# Side-chain preferences of a nanobody designed against a NifU domain

The target was a NifU C-terminal domain-containing protein from unclassified Flavobacteriales, annotated as part of the NIF system for iron–sulfur cluster assembly.

Target sequence: MNDSQLLNRINQGLDEVRPYLAKDGGDVTLIKITSDYVVHVRFEGACKTCDVNQMTLKLGIQESVQKFAPEIKSVETIN

Starting nanobody: DVQLVESGGGSVQAGGSLRLSCAASGKTLSDLLMGWFRQAPGKEREGVAAGYKRFKLRYYADSVKGRFTVSLDNAENTVYLQMNSLKPEDTALYYCAATEDFYVDPLPAEFYEYWGQGTQVTVSS

The predicted pose of the binder on its target:
């Protein structure tokens, strides 16, 4: 399996949640993938300042990313 | 723990070519994001190009796109920067850098943990 597919599969997971983020004026940006397969994202727009919504969104993003890229250990947020 | 040694710098006339090498030790290239940076006198260090063997990815600053090429050689644990069509504004001290994480935008210098000592490239008009 080619590791270049991993980025595509992570982006598929992010793309599935983007319509829900956009509904509230937000977005998410992929920042890095650690060597132990942790994906780090940054919330954009209205999602940046709502801590309770960010935790719920983070878990939903993690589930969506892991659906397409099961080797991803977790999704974490960066300021 | 990762050590990087650059070589291949020198002087060349505008329009010429040079190939820089960066030999890595301590970790295999497939575990590293490798970046090339440059710093001209009086300017801040800027990212020029990057490569990540595991994801087969190459990234270039707009100012060098089409002229510079990164290649990675696992057998020699060495990354190369082929610089063609060189211009006087390419004159700088060129650094090799490495980090263990993959960054989607790999040009910011603050993402890199390990640095070489630099090799000088001078392009005369």
């Amino acid at each position: 399996m080619n590791d270049s597919q991993l980025l595509n599969r992570i982006n598929q997971g992010l793309d599935e949640v983007r319509p829900y983020l956009a509904k509230d004026g937000g977005d998410v940006t992929l920042i890095k993938i650690t060597s132990d397969y942790v994906v780090h994202v940054r919330f954009e727009g209205a999602c940046k300042t709502c801590d309770v919504n960010q935790m719920t969104l983070k878990l939903g993003i993690q589930e969506s990313v892991q659906k397409f890229a099961p080797e991803i250990k977790s999704v974490e947020t960066i300021n | 723990d990762v050590q990087l040694v650059e070589s291949g710098g020198g002087s060349v006339q505008a329009g010429g070519s040079l190939r820089l090498s960066c030999a890595a030790s301590g970790k295999t290239l497939s575990d590293l994001l490798m970046g090339w940076f440059r710093q001209a006198p009086g300017k801040e260090r800027e990212g020029v190009a990057a490569g990540y063997k595991r994801f087969k990815l190459r990234y270039y600053a707009d100012s060098v796109k089409g002229r510079f090429t990164v290649s990675l050689d696992n057998a020699e644990n060495t990354v190369y920067l082929q610089m063609n069509s060189l211009k006087p504004e390419d004159t700088a001290l060129y650094y090799c850098a490495a980090t263990e994480d993959f960054y989607v935008d790999p040009l910011p210098a603050e993402f890199y943990e390990y640095w070489g000592q630099g090799t000088q490239v001078t392009v005369s008009s």

The site comprised the target's N-terminal loop (Met1 to Ser4), helical Leu6 and Leu7, and a strand from Leu30 to Thr34, followed by Ser35. The nanobody met the N-terminal region with CDR2 and the strand mainly with CDR3. Numbering is sequential along each chain and follows no antibody scheme.

Nothing was tested at the bench: all structures and effects on binding were computed. Each design carried replacements in the nanobody and was compared with the baseline, the best design up to that point.

## CDR2 and the target strand

F55Q with V104I was predicted to bind more weakly than the starting design. The nanobody's Phe55 had rested against the target's Asp3, Leu6 and Ile33, while Val104 touched Leu30 and shared a backbone hydrogen bond with Ile31. The variant could not be placed reliably. Polar glutamine may have suited the leucine and isoleucine poorly, although either replacement could have been responsible.

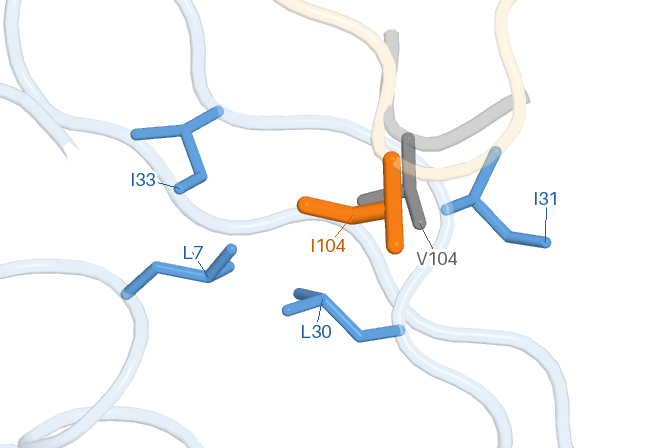
V104I near target Leu7, Leu30, Ile31 and Ile33, with the old side chain gray, the new one orange and target residues blue. Dashes in these pictures mark polar contacts in a single prediction; the discussion ignores those that don't recur across predictions.

R54K with E100R left predicted binding essentially unchanged. Lysine kept both the positive charge of Arg54 and its contact with the target's Asp3. Position 100 only grazed the target's Ser35 before and after, which may explain why reversing its charge was tolerated.

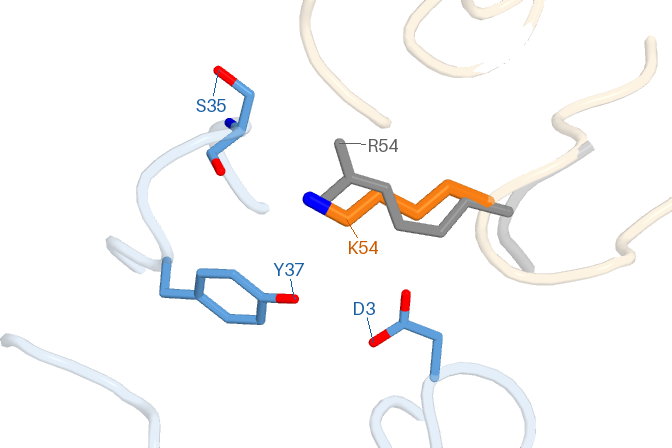
R54K beside target Asp3, Ser35 and Tyr37.

The calculation disfavored R54E with Y103E. Tyr103 had lain against the target's Lys32 and hydrogen-bonded to it, and Arg54 had adjoined Asp3. No dependable complex emerged, but an acid at 54 could have repelled Asp3, while glutamate at 103 gave up a broad aromatic surface.

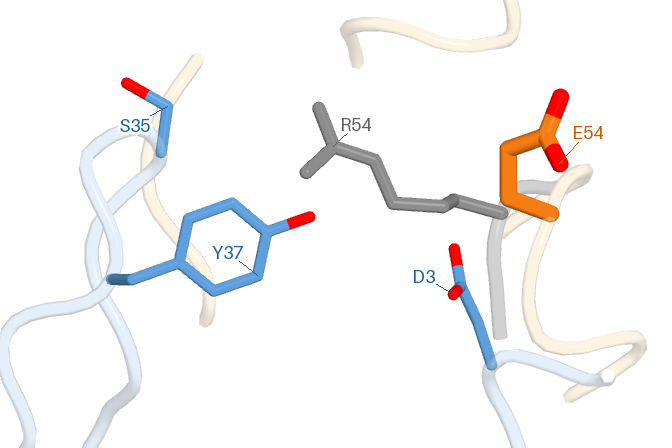
R54E, laid onto the baseline pose, with target Asp3, Ser35 and Tyr37.

R54L with D101R was predicted to bind much more weakly. The nanobody's Asp101 had touched the target's Thr34 and formed a salt bridge with Lys32. Arginine would put like charges together there, and leucine would remove the positive charge near Asp3. Both explanations were inferences, since the variant's position was uncertain.

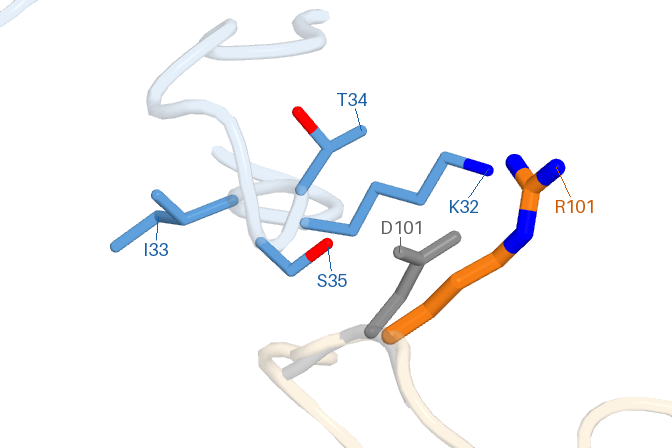
D101R, superimposed on the baseline pose, beside target Lys32 to Ser35.

For R54N with V104I, weaker binding was predicted, again without a trustworthy structure. Asparagine offered the target's Asp3 a shorter, neutral partner, and isoleucine added bulk beside Leu30. V104I had now appeared in both this design and an earlier disfavored one, but never alone.

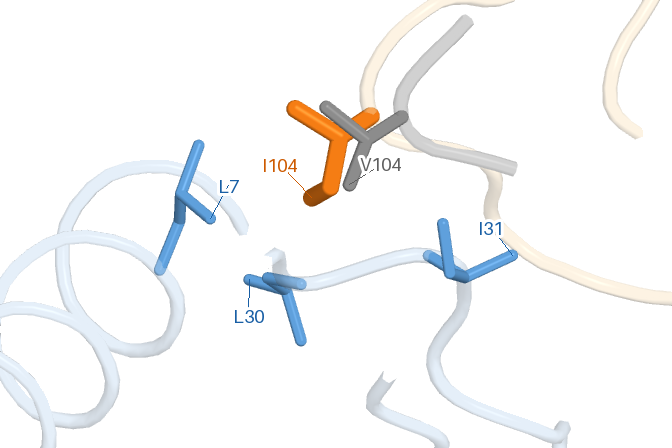
V104I among target Leu7, Leu30 and Ile31.

F55I with K56P was also disfavored by the calculation, which left the binding mode unresolved. Isoleucine remained hydrophobic but lacked the flat ring that had met the target's Leu6 and Ile33. Lys56 had made no persistent target contact, although proline could have distorted CDR2.

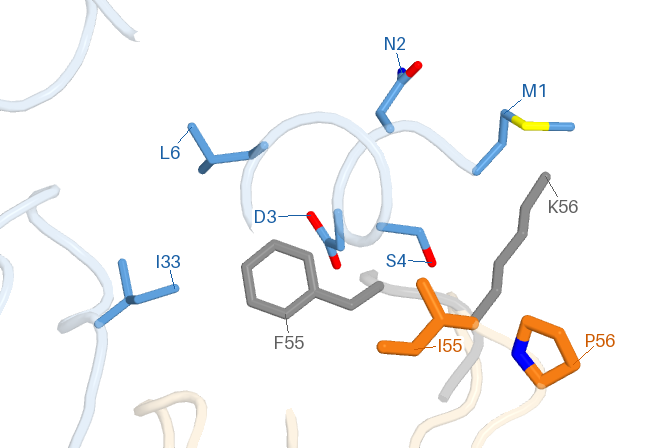
F55I and K56P facing target Met1 to Ser4, Leu6 and Ile33.

## CDR3 and the N-terminal loop

F102Y with V104E was predicted to bind more tightly and became the baseline. Like phenylalanine, Tyr102 lay against the target's Leu7 and Ile33 and made a backbone hydrogen bond to Ile33. Glu104 likewise retained the Leu30 contact and the backbone bond to Ile31. Elsewhere, the nanobody's Phe55 traded Leu6 for Leu7, and Asp101 lost its salt bridge to Lys32. The backbone pairing had thus accommodated both replacements, but the contacts did not explain the gain.

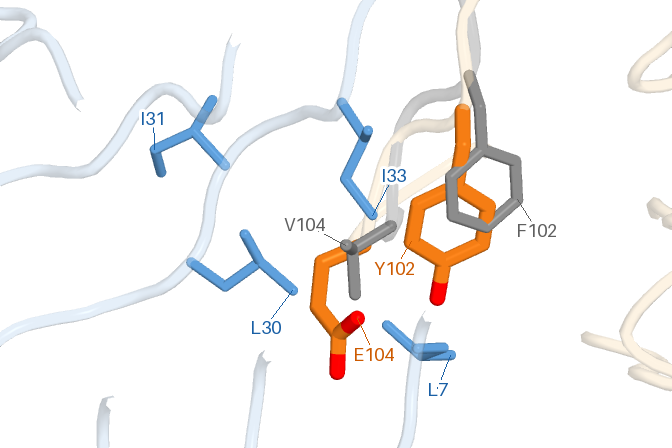
F102Y and V104E against target Leu7, Leu30, Ile31 and Ile33.

Against this baseline, R54H with E100N was strongly disfavored by the calculation and could not be positioned with confidence. Arg54 had touched the target's Asn2 and Asp3, whereas Glu100 had only brushed Ser35. Histidine's shorter reach and largely neutral ring were a plausible, though unproven, cause.

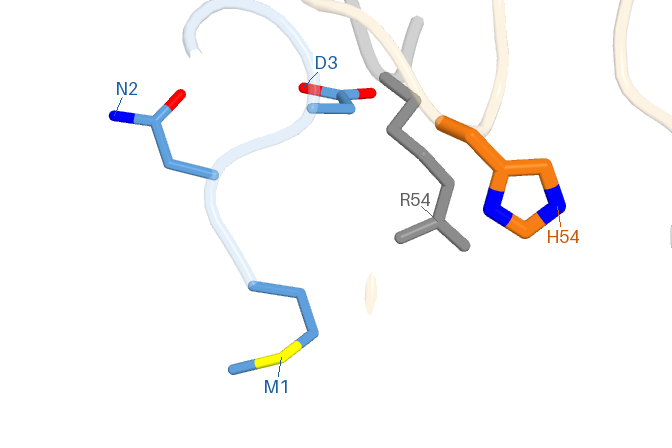
R54H next to target Met1, Asn2 and Asp3.

Much weaker binding was predicted for R54Q with Y102R, whose placement was unreliable. Glutamine removed the charge near the target's Asp3. Arginine substituted a flexible, charged chain for the ring that had covered Leu7 and Ile33, probably a poor match for these nonpolar residues.

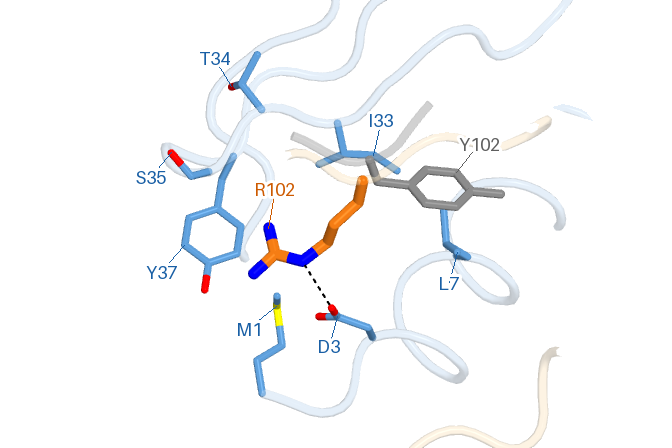
Y102R with target Leu7, Ile33 and neighboring residues.

R54N with D101F was likewise predicted to bind far more weakly. In this baseline, the nanobody's Asp101 touched the target's Thr34 and hydrogen-bonded to the backbone of Ser35. A phenyl ring could not supply that bond, and asparagine again shortened and neutralized position 54. No credible complex was obtained.

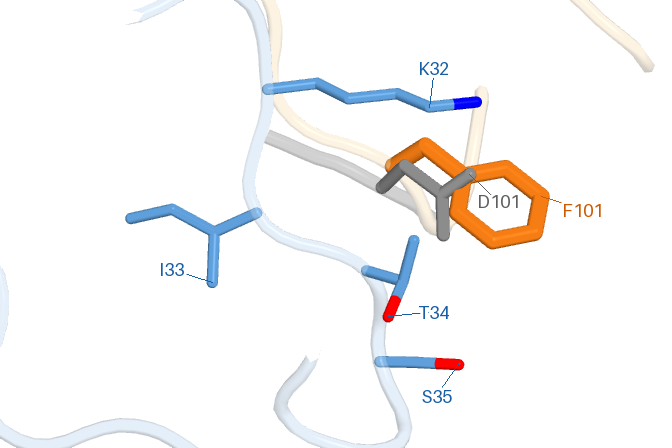
D101F, overlaid on the baseline pose, near target Lys32 to Ser35.

The calculation heavily disfavored Y102K with E104I. These replacements altered the nanobody residues whose backbones had paired with the target's Ile33 and Ile31, and the resulting geometry was uncertain. Lysine, like arginine, probably suited Leu7 and Ile33 poorly, while isoleucine at 104 once more accompanied a loss.

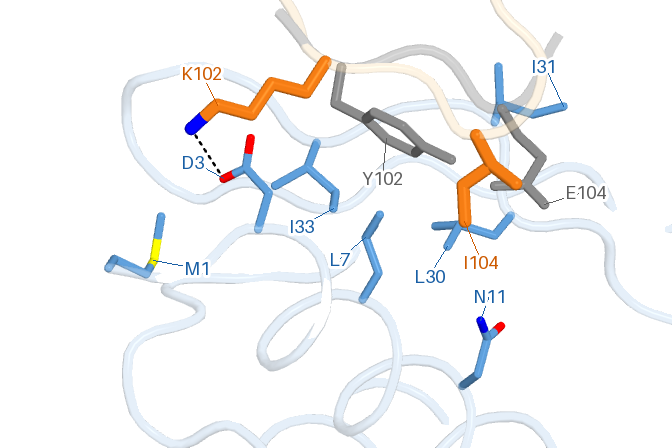
Y102K and E104I beside target Leu7, Leu30, Ile31 and Ile33.

R54K with D101E was predicted to bind much more weakly, despite preserving both charges, and gave no reliable pose. Because Lys54 had been tolerated earlier, suspicion fell on glutamate, whose extra methylene could have displaced the carboxylate from the backbone of the target's Ser35.

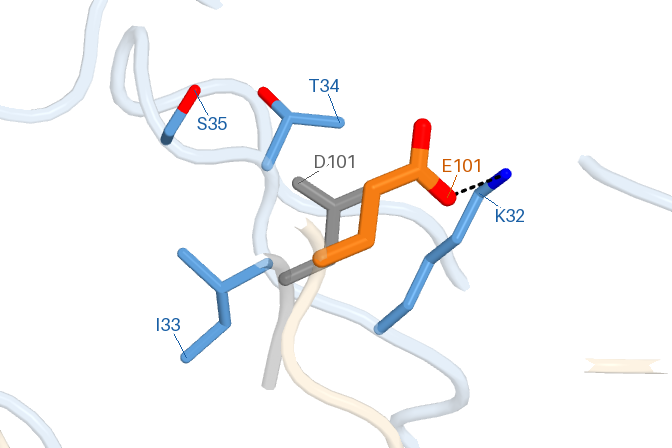
D101E alongside target Lys32, Ile33, Thr34 and Ser35.

## The rim and core of the interface

L57V with E100S was predicted to bind much more tightly and was carried forward as the baseline. Both positions remained marginal, with 57 just reaching the target's Leu7 and 100 skimming Ser35. Among their nanobody neighbors, however, Phe55 recovered Leu6, Lys56 gained a contact with Ser4, and Asp101 re-formed its salt bridge with Lys32. The smaller side chains may have let the loops settle more closely, although their contributions could not be separated.

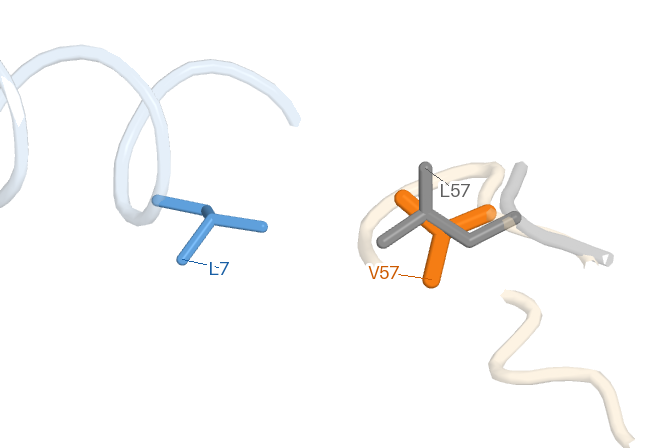
L57V near target Leu7.

The calculation scarcely distinguished R54K with K56G from this baseline. Arg54 had been hydrogen-bonded to the target's Asn2, whereas lysine contacted Asp3. Glycine gave up the contact between Lys56 and Ser4. Those particular interactions therefore seemed dispensable, at least with a positive charge retained at 54.

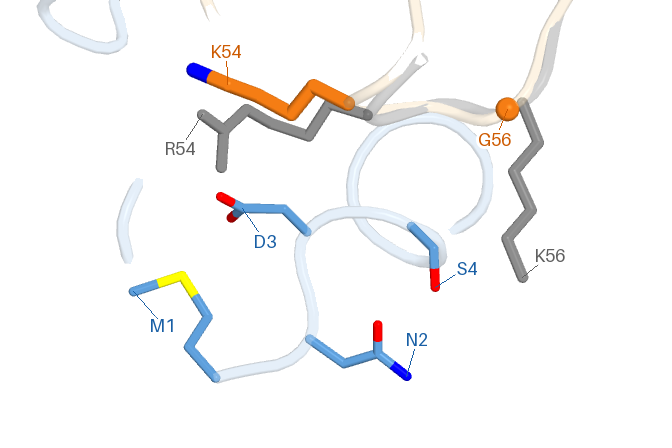
R54K and K56G opposite target Met1 to Ser4.

F55Y with D101E was strongly disfavored by the calculation, and its arrangement on the target remained unclear. Tyrosine added a hydroxyl to the ring that had nestled against the target's Leu6, Leu7 and Ile33. Glutamate lengthened a side chain that had engaged Lys32, Thr34 and Ser35. Either could have spoiled a close fit.

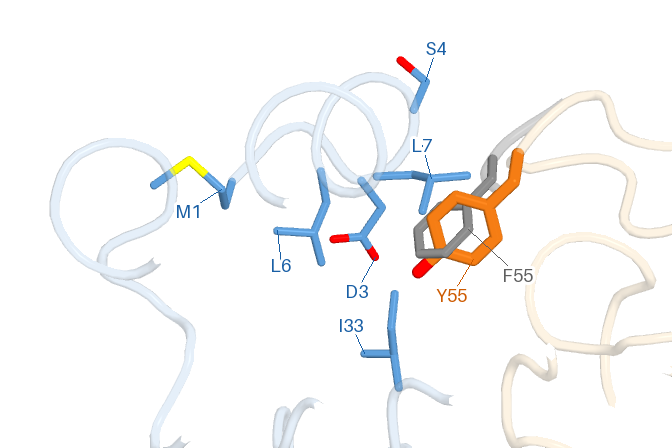
F55Y with target Leu6, Leu7, Ile33 and nearby N-terminal residues.

Far weaker binding was also predicted for F55Y with D105Y. Here the modelled Tyr55 kept the target's Leu6 and Ile33 but lost Leu7. Position 105 made no lasting target contact with either side chain. This implicated the hydroxyl at 55, though an indirect effect of Tyr105 on CDR3 remained possible.

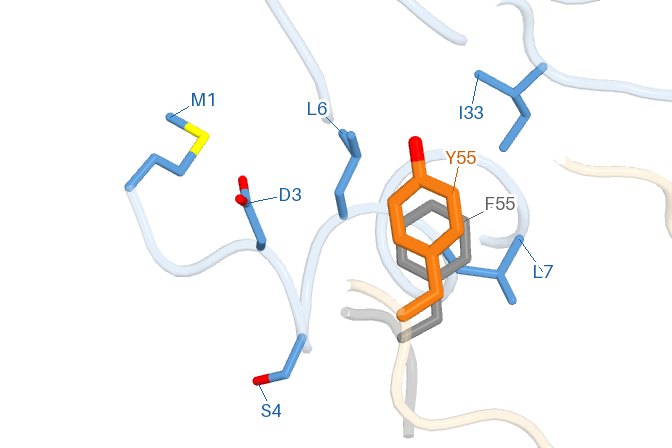
F55Y beside target Asp3, Ser4, Leu6, Leu7 and Ile33.

D101E with A109P was predicted to bind more weakly. Glu101 preserved the salt bridge with the target's Lys32 and the contact with Thr34, but lost the hydrogen bond to the Ser35 backbone. Position 109 had no consistent target contact before or after. A new salt bridge between the nanobody's Arg54 and the target's Asp3 evidently did not compensate, suggesting that side-chain length at 101 mattered as well as charge.

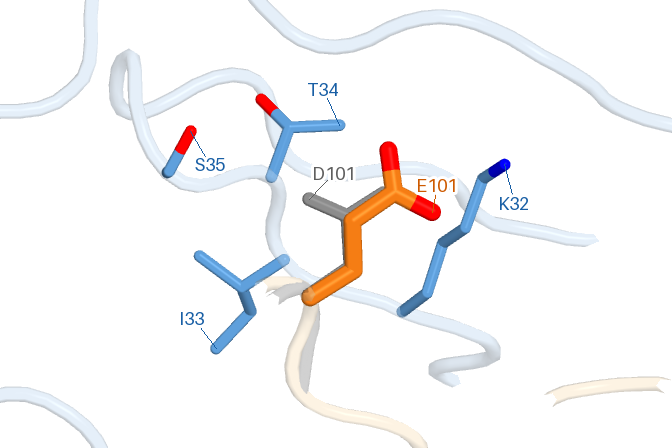
D101E next to target Lys32 to Ser35.

## What the predictions favored

The best design carried L57V, E100S, F102Y and V104E. It was predicted to bind much more tightly than the starting nanobody, although its modelled interface was only moderately confident.

Final nanobody: DVQLVESGGGSVQAGGSLRLSCAASGKTLSDLLMGWFRQAPGKEREGVAAGYKRFKVRYYADSVKGRFTVSLDNAENTVYLQMNSLKPEDTALYYCAATSDYYEDPLPAEFYEYWGQGTQVTVSS

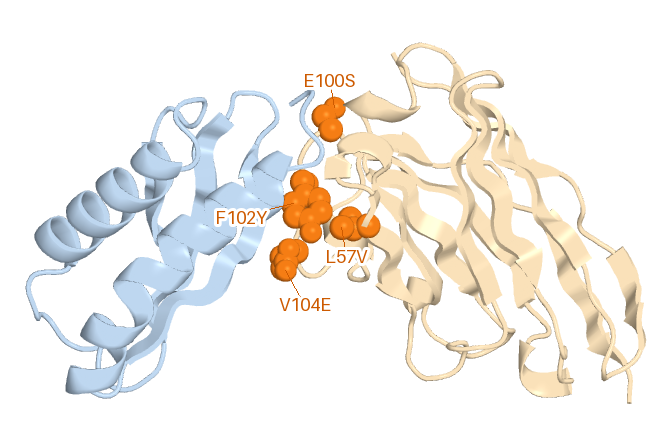
The final complex, with the target pale blue, the nanobody pale orange and side chains that differ from the start as orange spheres.

Because replacements came in pairs, the preferences at individual positions remained inferences. The predictions favored aromatic rings against the target's hydrophobic patch: phenylalanine at nanobody position 55 for Leu6, Leu7 and Ile33, and tyrosine or phenylalanine at 102 for Leu7 and Ile33. Along the strand, they favored backbone pairing through positions 102 and 104, with glutamate or valine at 104 and Tyr103 retained against Lys32. Aspartate was preferred at 101, where it could reach both Lys32 and the Ser35 backbone. Position 54 appeared to need arginine or lysine near Asn2 and Asp3, and the smaller Val57 and Ser100 were favored together at the rim.

The calculations argued against neutral or acidic residues at 54; glutamine, isoleucine or tyrosine at 55; longer or bulkier side chains at 101; positive charge at 102; and isoleucine at 104.